# Substitutions in an antibody Fv against a vacuolar ATPase F subunit

The target was the F subunit of a vacuolar H+-transporting two-sector ATPase from Synergistaceae. Its binding site comprised two helical stretches and an adjoining loop.

Target sequence: MDIRNHKGIGALGDYESVLPFQAIGLDTVVVSSEDGDDEVLNAIRKFRTGNYAILFVTEAIYAKFRDVLDEVNDAEDLTVVPMPGIGGSMGLGMQSIRKCVERAVGMDIFAVQ

Starting Fv sequence: VH: QVQLVQSGAEVKKPGSSVKVSCKASGYKISTGAMHWVRQAPGQGLEWIGYIFSAFDDTEYNQKFKDKATITADESTNTAYMELSSLRSEDTAVYYCARLRRHFAYWGQGTLVTVSS VL: DIQMTQSPSTLSASVGDRVTITCSASSSVSKVHWYQQKPGKAPKLLIYTTSNLQSGVPARFSGSGSGTEFTLTISSLQPDDFATYYCHQRHGGINTFGQGTKVEVK

Predicted structure:
Amino acid sequence: MDIRNHKGIGALGDYESVLPFQAIGLDTVVVSSEDGDDEVLNAIRKFRTGNYAILFVTEAIYAKFRDVLDEVNDAEDLTVVPMPGIGGSMGLGMQSIRKCVERAVGMDIFAVQ
Amino acid sequence: QVQLVQSGAEVKKPGSSVKVSCKASGYKISTGAMHWVRQAPGQGLEWIGYIFSAFDDTEYNQKFKDKATITADESTNTAYMELSSLRSEDTAVYYCARLRRHFAYWGQGTLVTVSS
Amino acid sequence: DIQMTQSPSTLSASVGDRVTITCSASSSVSKVHWYQQKPGKAPKLLIYTTSNLQSGVPARFSGSGSGTEFTLTISSLQPDDFATYYCHQRHGGINTFGQGTKVEVK
Repeated sequence: MDIRNHKGIGALGDYESVLPFQAIGLDTVVVSSEDGDDEVLNAIRKFRTGNYAILFVTEAIYAKFRDVLDEVNDAEDLTVVPMPGIGGSMGLGMQSIRKCVERAVGMDIFAVQ
Repeated sequence: QVQLVQSGAEVKKPGSSVKVSCKASGYKISTGAMHWVRQAPGQGLEWIGYIFSAFDDTEYNQKFKDKATITADESTNTAYMELSSLRSEDTAVYYCARLRRHFAYWGQGTLVTVSS
Repeated sequence: DIQMTQSPSTLSASVGDRVTITCSASSSVSKVHWYQQKPGKAPKLLIYTTSNLQSGVPARFSGSGSGTEFTLTISSLQPDDFATYYCHQRHGGINTFGQGTKVEVK
């Protein structure tokens, strides 16, 4: 999904947590906390160097890579937003995901319908 | 507490090279960008470039692409900047810096003097 | 690359004066950061993200602006404020400083 100066919105985390984001048109990369550090860092690099405005990251991945993700967030080119994973709590509904994205971009990008 | 300690002043002849070091403590340099900035005597700040070694990412001001080479050694937590083909115009104080949204840490500066 | 031009280059002022420094960008930027530098010292961050004061910076400093025009204001100049001030922006990984504004004793 590309809504600001043709920049996309991404999501990074475990399959079950990112699948609903993929369903609403976000670019997703599946990683787990058990993947090697290089695999997760390569995924972050893809979003950092790509044409993305926002990256949602599951809390488990965010916690493990906090220093790097905080630096990426502070560089002011990509906004990194932690999100809860589905596996440890009530899953995110489609409407909850839409609201989360709308809050992050500061507008209702889905209301055009 | 984050500290950036740079190598000492250098006096160099035109045509030679110099390598300035910046040792960080209080954080791992691989997790963030390390910037280099120069300031010629009586002049303003000029950004040279950065290295973000977790991503094998370097970026340079176009003016310095053929002048400066920025590297990092994660095992010693030290960043380096090498200047090649030195000219008198390269005489300046060179700073390393960690530039974050809410704070900035600067090294103490390294004076490089290029004279005959 | 985006160029940042500060005005004025030098400003003579007295303690108690209101001081305004401007920074003009060659194309639109989202935010600007302000640094203070005294002779022989590394720069010090004053204002981040256009208008936010860094911790420990006196409330007499403020920043504002958008697009291509940004300002740093010192509401009542103090003896400690005689220094050179730089604006700074980053965009697409490229960083640019303004050429500096020296605030000196009138």

On the target, Leu41, Ile44, Val68 and Val72 offered a hydrophobic surface beside Arg45 and Arg48, while acidic side chains recurred from Asp67 to Asp77. The starting heavy chain engaged the helices, and the light chain met the loop. Numbering runs sequentially along each chain, without an antibody scheme.

All structures and binding effects came from computational prediction of the complexes, not from measurement. Each design was built on, and compared with, the best one so far, called the template.

## Design 1: heavy-chain Phe52→Tyr

Heavy-chain Phe52→Tyr was predicted to impair binding severely. In CDR-H2, the phenylalanine had rested against target Arg48, Glu71 and Val72. There may have been no room for an added hydroxyl, but the new complex was too uncertain to show a cause.

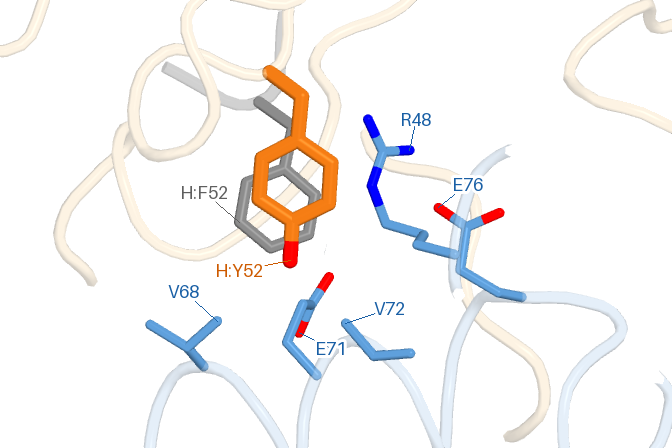
Heavy-chain Phe52→Tyr, with the old side chain gray, the new one orange, and target Arg48, Val68, Glu71, Val72 and Glu76 blue. Only one of the repeated predictions is pictured each time, with dashes for its possible hydrogen bonds; the text counts only contacts that most of the models share.

## Design 2: heavy-chain Tyr50→Glu and Arg100→Gly

Together, heavy-chain Tyr50→Glu and Arg100→Gly were predicted to be harmful. Glu50 turned a marginal contact with target Arg48 into a salt bridge, but Gly100 surrendered CDR-H3 salt bridges to target Glu71 and Asp74. The loss plausibly outweighed the gain, although neither substitution was tried alone.

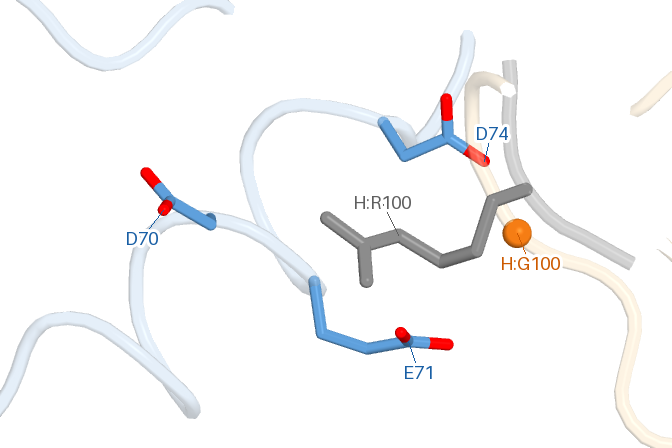
Heavy-chain Arg100→Gly beside target Asp70, Glu71 and Asp74.

## Design 3: light-chain Gly92→Lys

Light-chain Gly92→Lys was predicted to be neutral and was not kept. This CDR-L3 residue traded a backbone hydrogen bond to target Asp77 for packing against it, without forming a salt bridge.

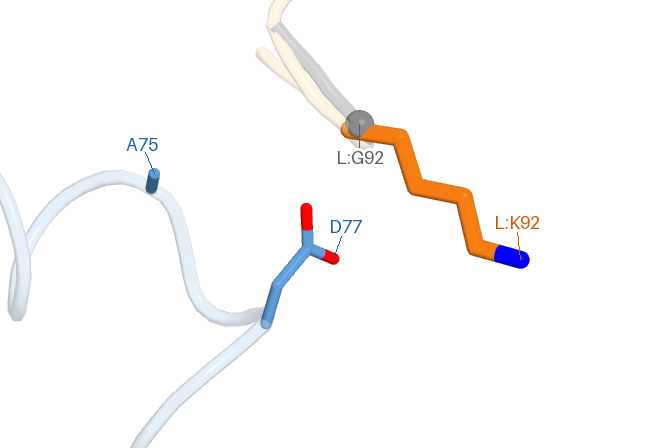
Light-chain Gly92→Lys near target Ala75 and Asp77, with the old binder superimposed on the new pose.

## Design 4: heavy-chain Tyr50→Phe

Heavy-chain Tyr50→Phe was predicted to be tolerated, without benefit. Either ring only grazed target Arg48, suggesting that the hydroxyl contributed little in this template.

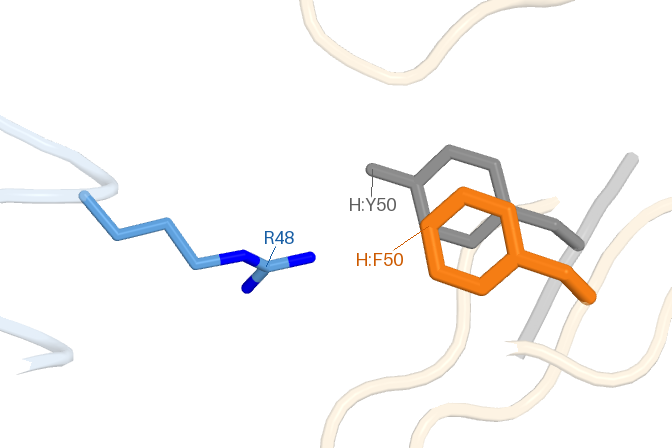
Heavy-chain Tyr50→Phe beside target Arg48.

## Design 5: heavy-chain Ala54→Trp and Phe55→Asp

Combining heavy-chain Ala54→Trp with Phe55→Asp was predicted to be very damaging. Phe55 had covered target Leu41, Ile44, Arg45, Arg48, Val68 and Val72, and both original residues had made backbone hydrogen bonds to target Arg45. No reliable arrangement emerged for the new complex. A charge on hydrophobic surface, the bulk of tryptophan, or both could have been responsible.

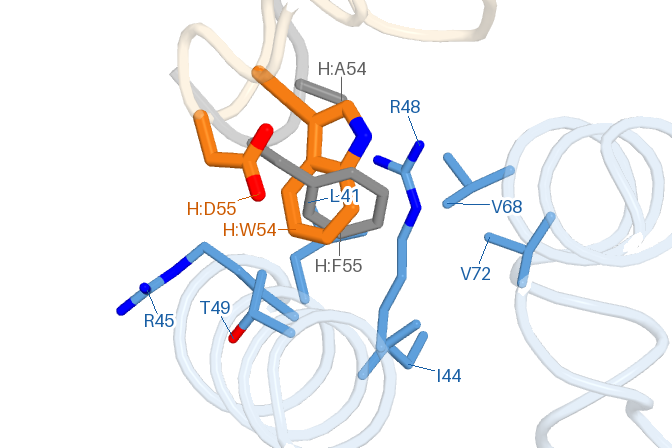
Heavy-chain Ala54→Trp and Phe55→Asp among target residues including Leu41, Ile44, Arg45 and Val68.

## Design 6: heavy-chain Asp56→Glu

Predicted binding was essentially unchanged by heavy-chain Asp56→Glu. Both acids lay at the fringe of target Arg45, and the extra methylene brought no new interaction.

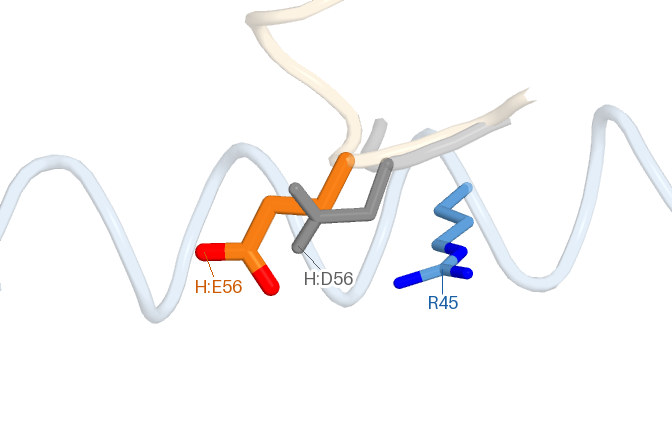
Heavy-chain Asp56→Glu near target Arg45.

## Design 7: heavy-chain Ala54→Val

Heavy-chain Ala54→Val was predicted to improve binding. Valine preserved the backbone hydrogen bond to target Arg45 and also reached target Leu41 and Val68, probably covering hydrophobic surface that alanine had left open. This design became the template.

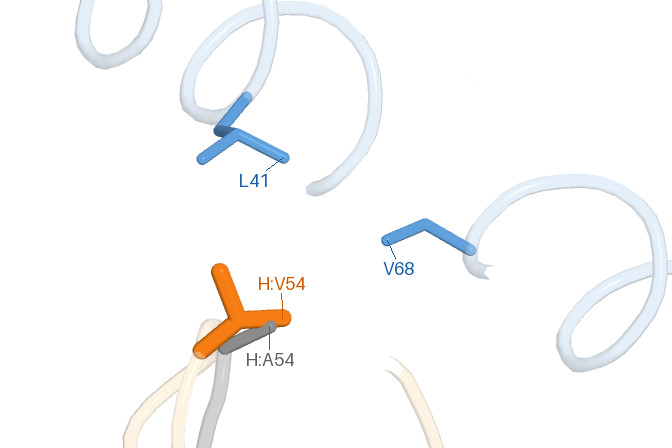
Heavy-chain Ala54→Val beside target Leu41 and Val68.

## Design 8: heavy-chain Arg100→Asn

Heavy-chain Arg100→Asn was predicted to impair binding. In this template, arginine formed salt bridges with target Asp70, Glu71 and Asp74, whereas the shorter, neutral asparagine scarcely reached the helix. A new bridge from light-chain Arg90 to target Asp74 apparently could not compensate.

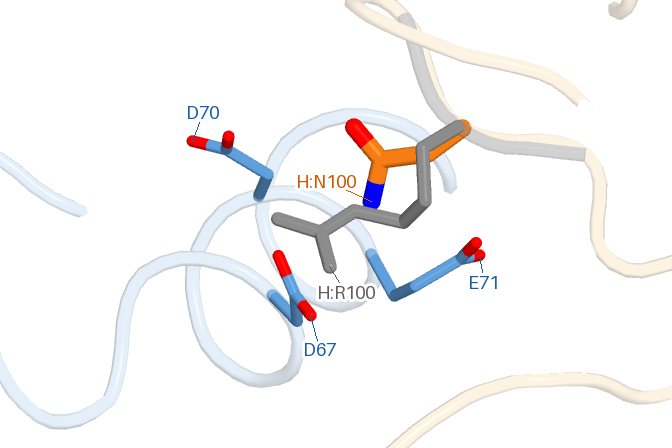
Heavy-chain Arg100→Asn near target Asp67, Asp70 and Glu71, with the old binder superimposed on the new pose.

## Design 9: heavy-chain Val54→Thr

The substitution heavy-chain Val54→Thr was predicted to be harmful. Threonine still lay against target Leu41 and Val68, but the backbone hydrogen bond to target Arg45 disappeared. Since the two side chains have similar shapes, a hydroxyl probably suited this nonpolar spot less well than a methyl.

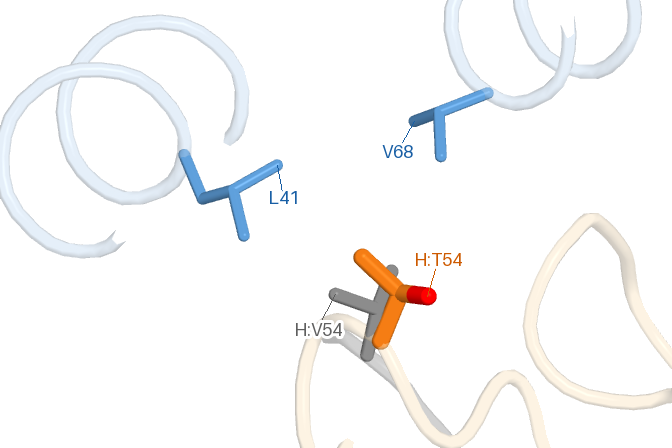
Heavy-chain Val54→Thr beside target Leu41 and Val68.

## Design 10: heavy-chain Ala104→Asp

Heavy-chain Ala104→Asp was predicted to be advantageous and joined Val54 in the template. Neither residue at this CDR-H3 position touched the target consistently. Elsewhere, light-chain Arg90 gained packing and a salt bridge with target Glu76. The effect was presumably indirect, and the contacts did not reveal how it arose.

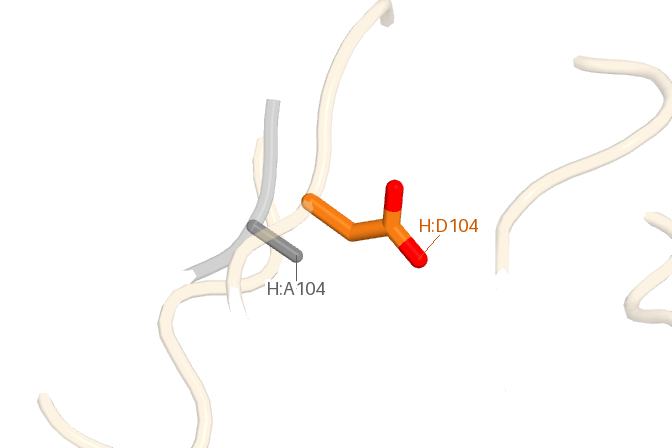
Heavy-chain Ala104→Asp, with no target residue close enough to draw.

## Design 11: heavy-chain Gly32→Glu and light-chain Gly93→Asn

Pairing heavy-chain Gly32→Glu with light-chain Gly93→Asn was predicted to impair binding greatly. Where glycine had merely brushed the helix, Glu32 put a negative charge near target Asp67 and Glu71. Asn93 lost the backbone hydrogen bond to target Asp77. Repulsion and the missing bond may both have contributed.

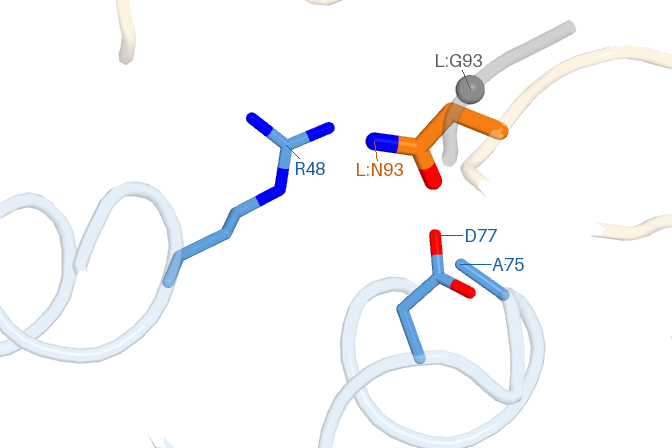
Light-chain Gly93→Asn near target Arg48, Ala75 and Asp77.

## Design 12: heavy-chain Thr31→Arg and Ala33→Tyr

Together, heavy-chain Thr31→Arg and Ala33→Tyr were predicted to be helpful. In CDR-H1, Arg31 retained threonine's packing against target Asp67 and Val68 and added a salt bridge to Asp67. Tyr33 kept the backbone hydrogen bond to target Glu71, settled against Glu71 and Ala75, and hydrogen-bonded to target Arg48.

In exchange, heavy-chain Tyr50 and Phe52 lost contacts with target Arg48, as did heavy-chain Val54 with target Val68. Charge pairing and the larger aromatic surface apparently outweighed these losses, and both substitutions entered the template.

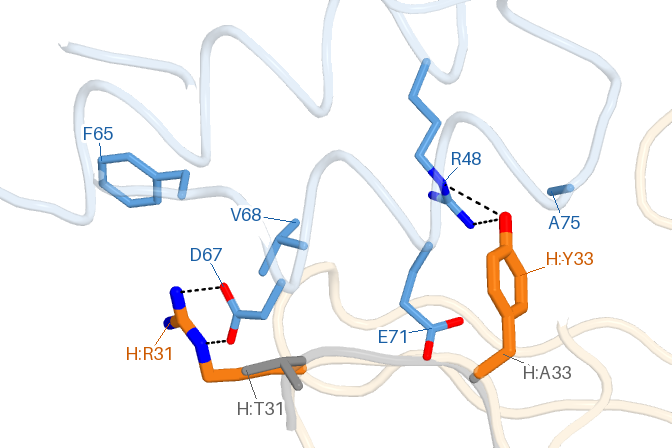
Heavy-chain Thr31→Arg and Ala33→Tyr among target residues including Arg48, Asp67, Val68, Glu71 and Ala75.

## Design 13: light-chain Gly92→Lys

On the new template, light-chain Gly92→Lys was predicted to be harmless but brought no gain, so glycine stayed. This time the backbone hydrogen bond to target Asp77 survived, yet lysine again formed no salt bridge.

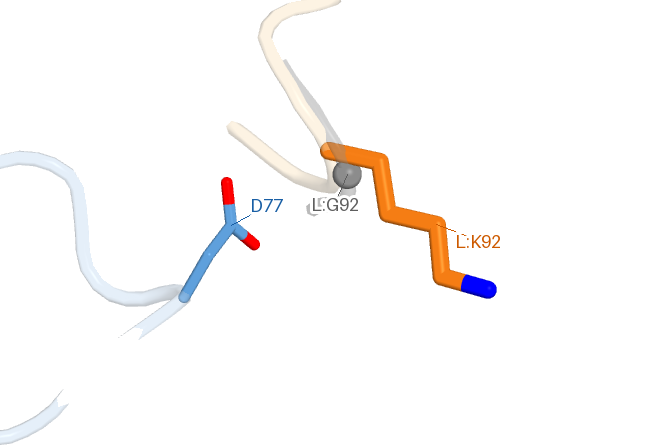
Light-chain Gly92→Lys beside target Asp77.

## Design 14: heavy-chain Arg100→Asn

Repeated on this template, heavy-chain Arg100→Asn was predicted to be damaging. Asparagine packed against and hydrogen-bonded to target Asp74, but the salt bridges to Glu71 and Asp74 were gone, along with hydrogen bonds elsewhere in the interface. A neutral amide seemed a poor substitute for positive charge here.

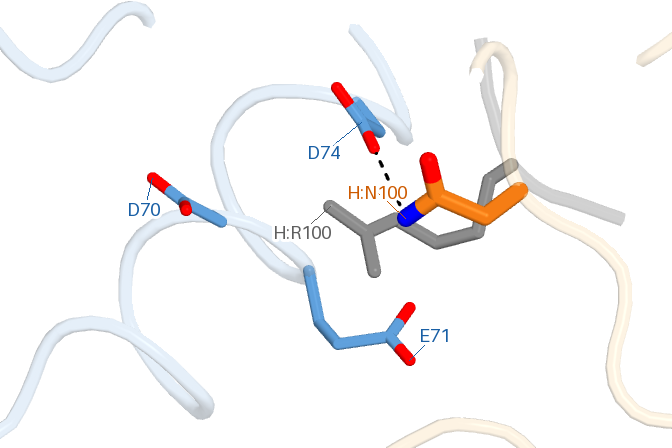
Heavy-chain Arg100→Asn beside target Asp70, Glu71 and Asp74.

## Design 15: light-chain Arg90→Gly

Light-chain Arg90→Gly was predicted to impair binding. This CDR-L3 arginine had hydrogen-bonded to the backbone of target Asp74, lain along Ala75 and Glu76, and paired with Glu76's charge. Glycine made no lasting contact, which probably loosened the hold on the target loop.

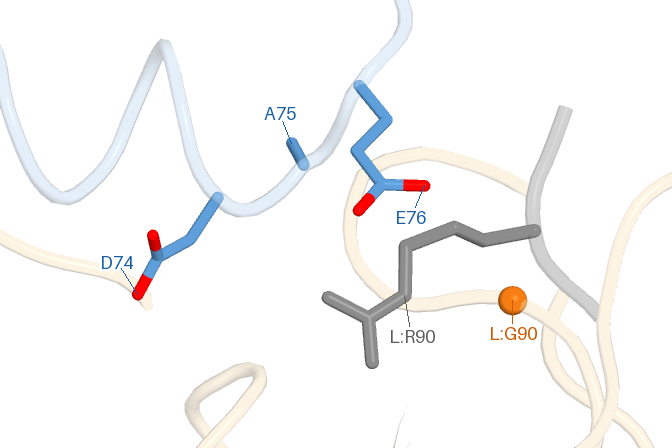
Light-chain Arg90→Gly near target Asp74, Ala75 and Glu76.

## Design 16: heavy-chain Tyr33→Asn

Heavy-chain Tyr33→Asn was predicted to be very harmful. Asparagine maintained the contacts with target Glu71 but lost the hydrogen bond to Arg48 and the packing against Ala75. Tyrosine's reach therefore seemed important, although this did not establish its share of the earlier joint gain.

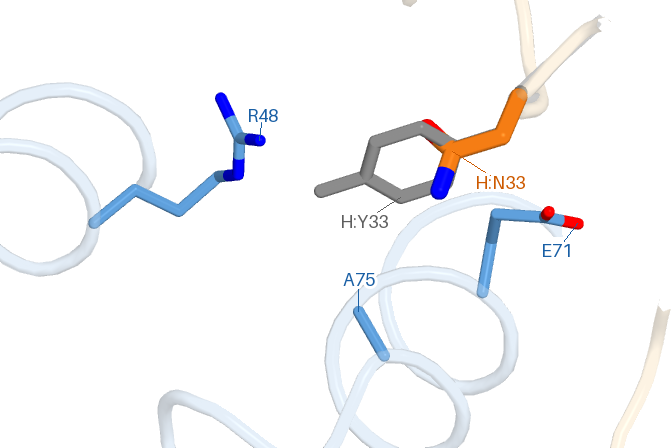
Heavy-chain Tyr33→Asn near target Arg48, Glu71 and Ala75.

## Design 17: heavy-chain His102→Arg

Heavy-chain His102→Arg left predicted binding about the same and was not kept. Histidine had only skimmed target Asp74, and arginine found no consistent target partner for its charge.

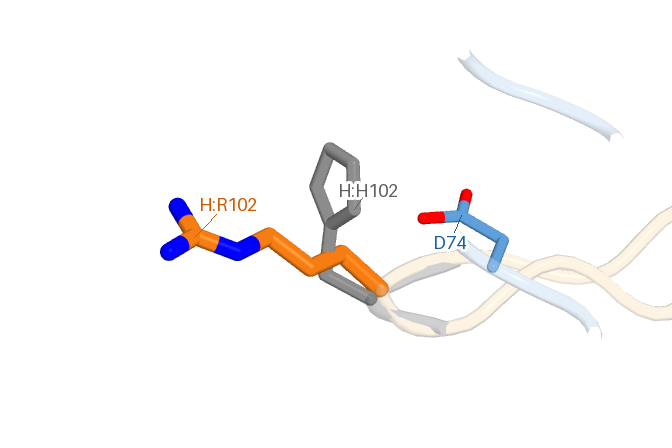
Heavy-chain His102→Arg near target Asp74.

## The resulting Fv

Design 12 was the best overall, carrying heavy-chain Thr31→Arg, Ala33→Tyr, Ala54→Val and Ala104→Asp with an unchanged light chain. It was predicted to bind far better than the starting Fv, and its interface was modelled with confidence.

Final Fv sequence: VH: QVQLVQSGAEVKKPGSSVKVSCKASGYKISRGYMHWVRQAPGQGLEWIGYIFSVFDDTEYNQKFKDKATITADESTNTAYMELSSLRSEDTAVYYCARLRRHFDYWGQGTLVTVSS VL: DIQMTQSPSTLSASVGDRVTITCSASSSVSKVHWYQQKPGKAPKLLIYTTSNLQSGVPARFSGSGSGTEFTLTISSLQPDDFATYYCHQRHGGINTFGQGTKVEVK

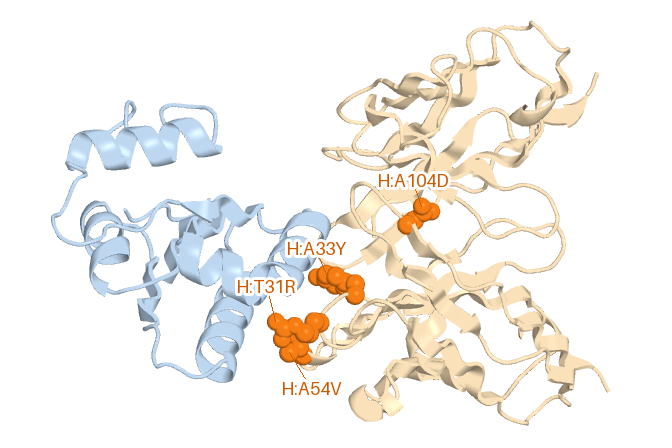
The final complex, with the target pale blue, the binder pale orange and the substituted side chains as orange spheres.

## What this target wanted from a binder

The predictions favored arginines that reached the target's acids: heavy-chain Arg31 for Asp67, heavy-chain Arg98, Arg100 and Arg101 for Glu71 and Asp74, and light-chain Arg90 for Glu76. Light-chain Lys31, His33, Gly92 and Gly93 completed the contacts with the target loop. Positive charge that found no partner, at light-chain 92 or heavy-chain 102, brought no benefit.

In the heavy chain, they also favored Phe55 on the hydrophobic patch, a small branched nonpolar residue at 54, phenylalanine at 52, and Tyr33 spanning target Arg48, Glu71 and Ala75. Heavy-chain Asp57 paired with target Arg48, while heavy-chain Asp104 appeared to help indirectly.

They disfavored removing heavy-chain Arg100 or light-chain Arg90, introducing a hydroxyl at heavy-chain 52 or 54, and shortening heavy-chain Tyr33 to asparagine. Acids at heavy-chain 32 or 55, tryptophan at heavy-chain 54 and asparagine at light-chain 93 also warranted caution, although each was seen only alongside another substitution.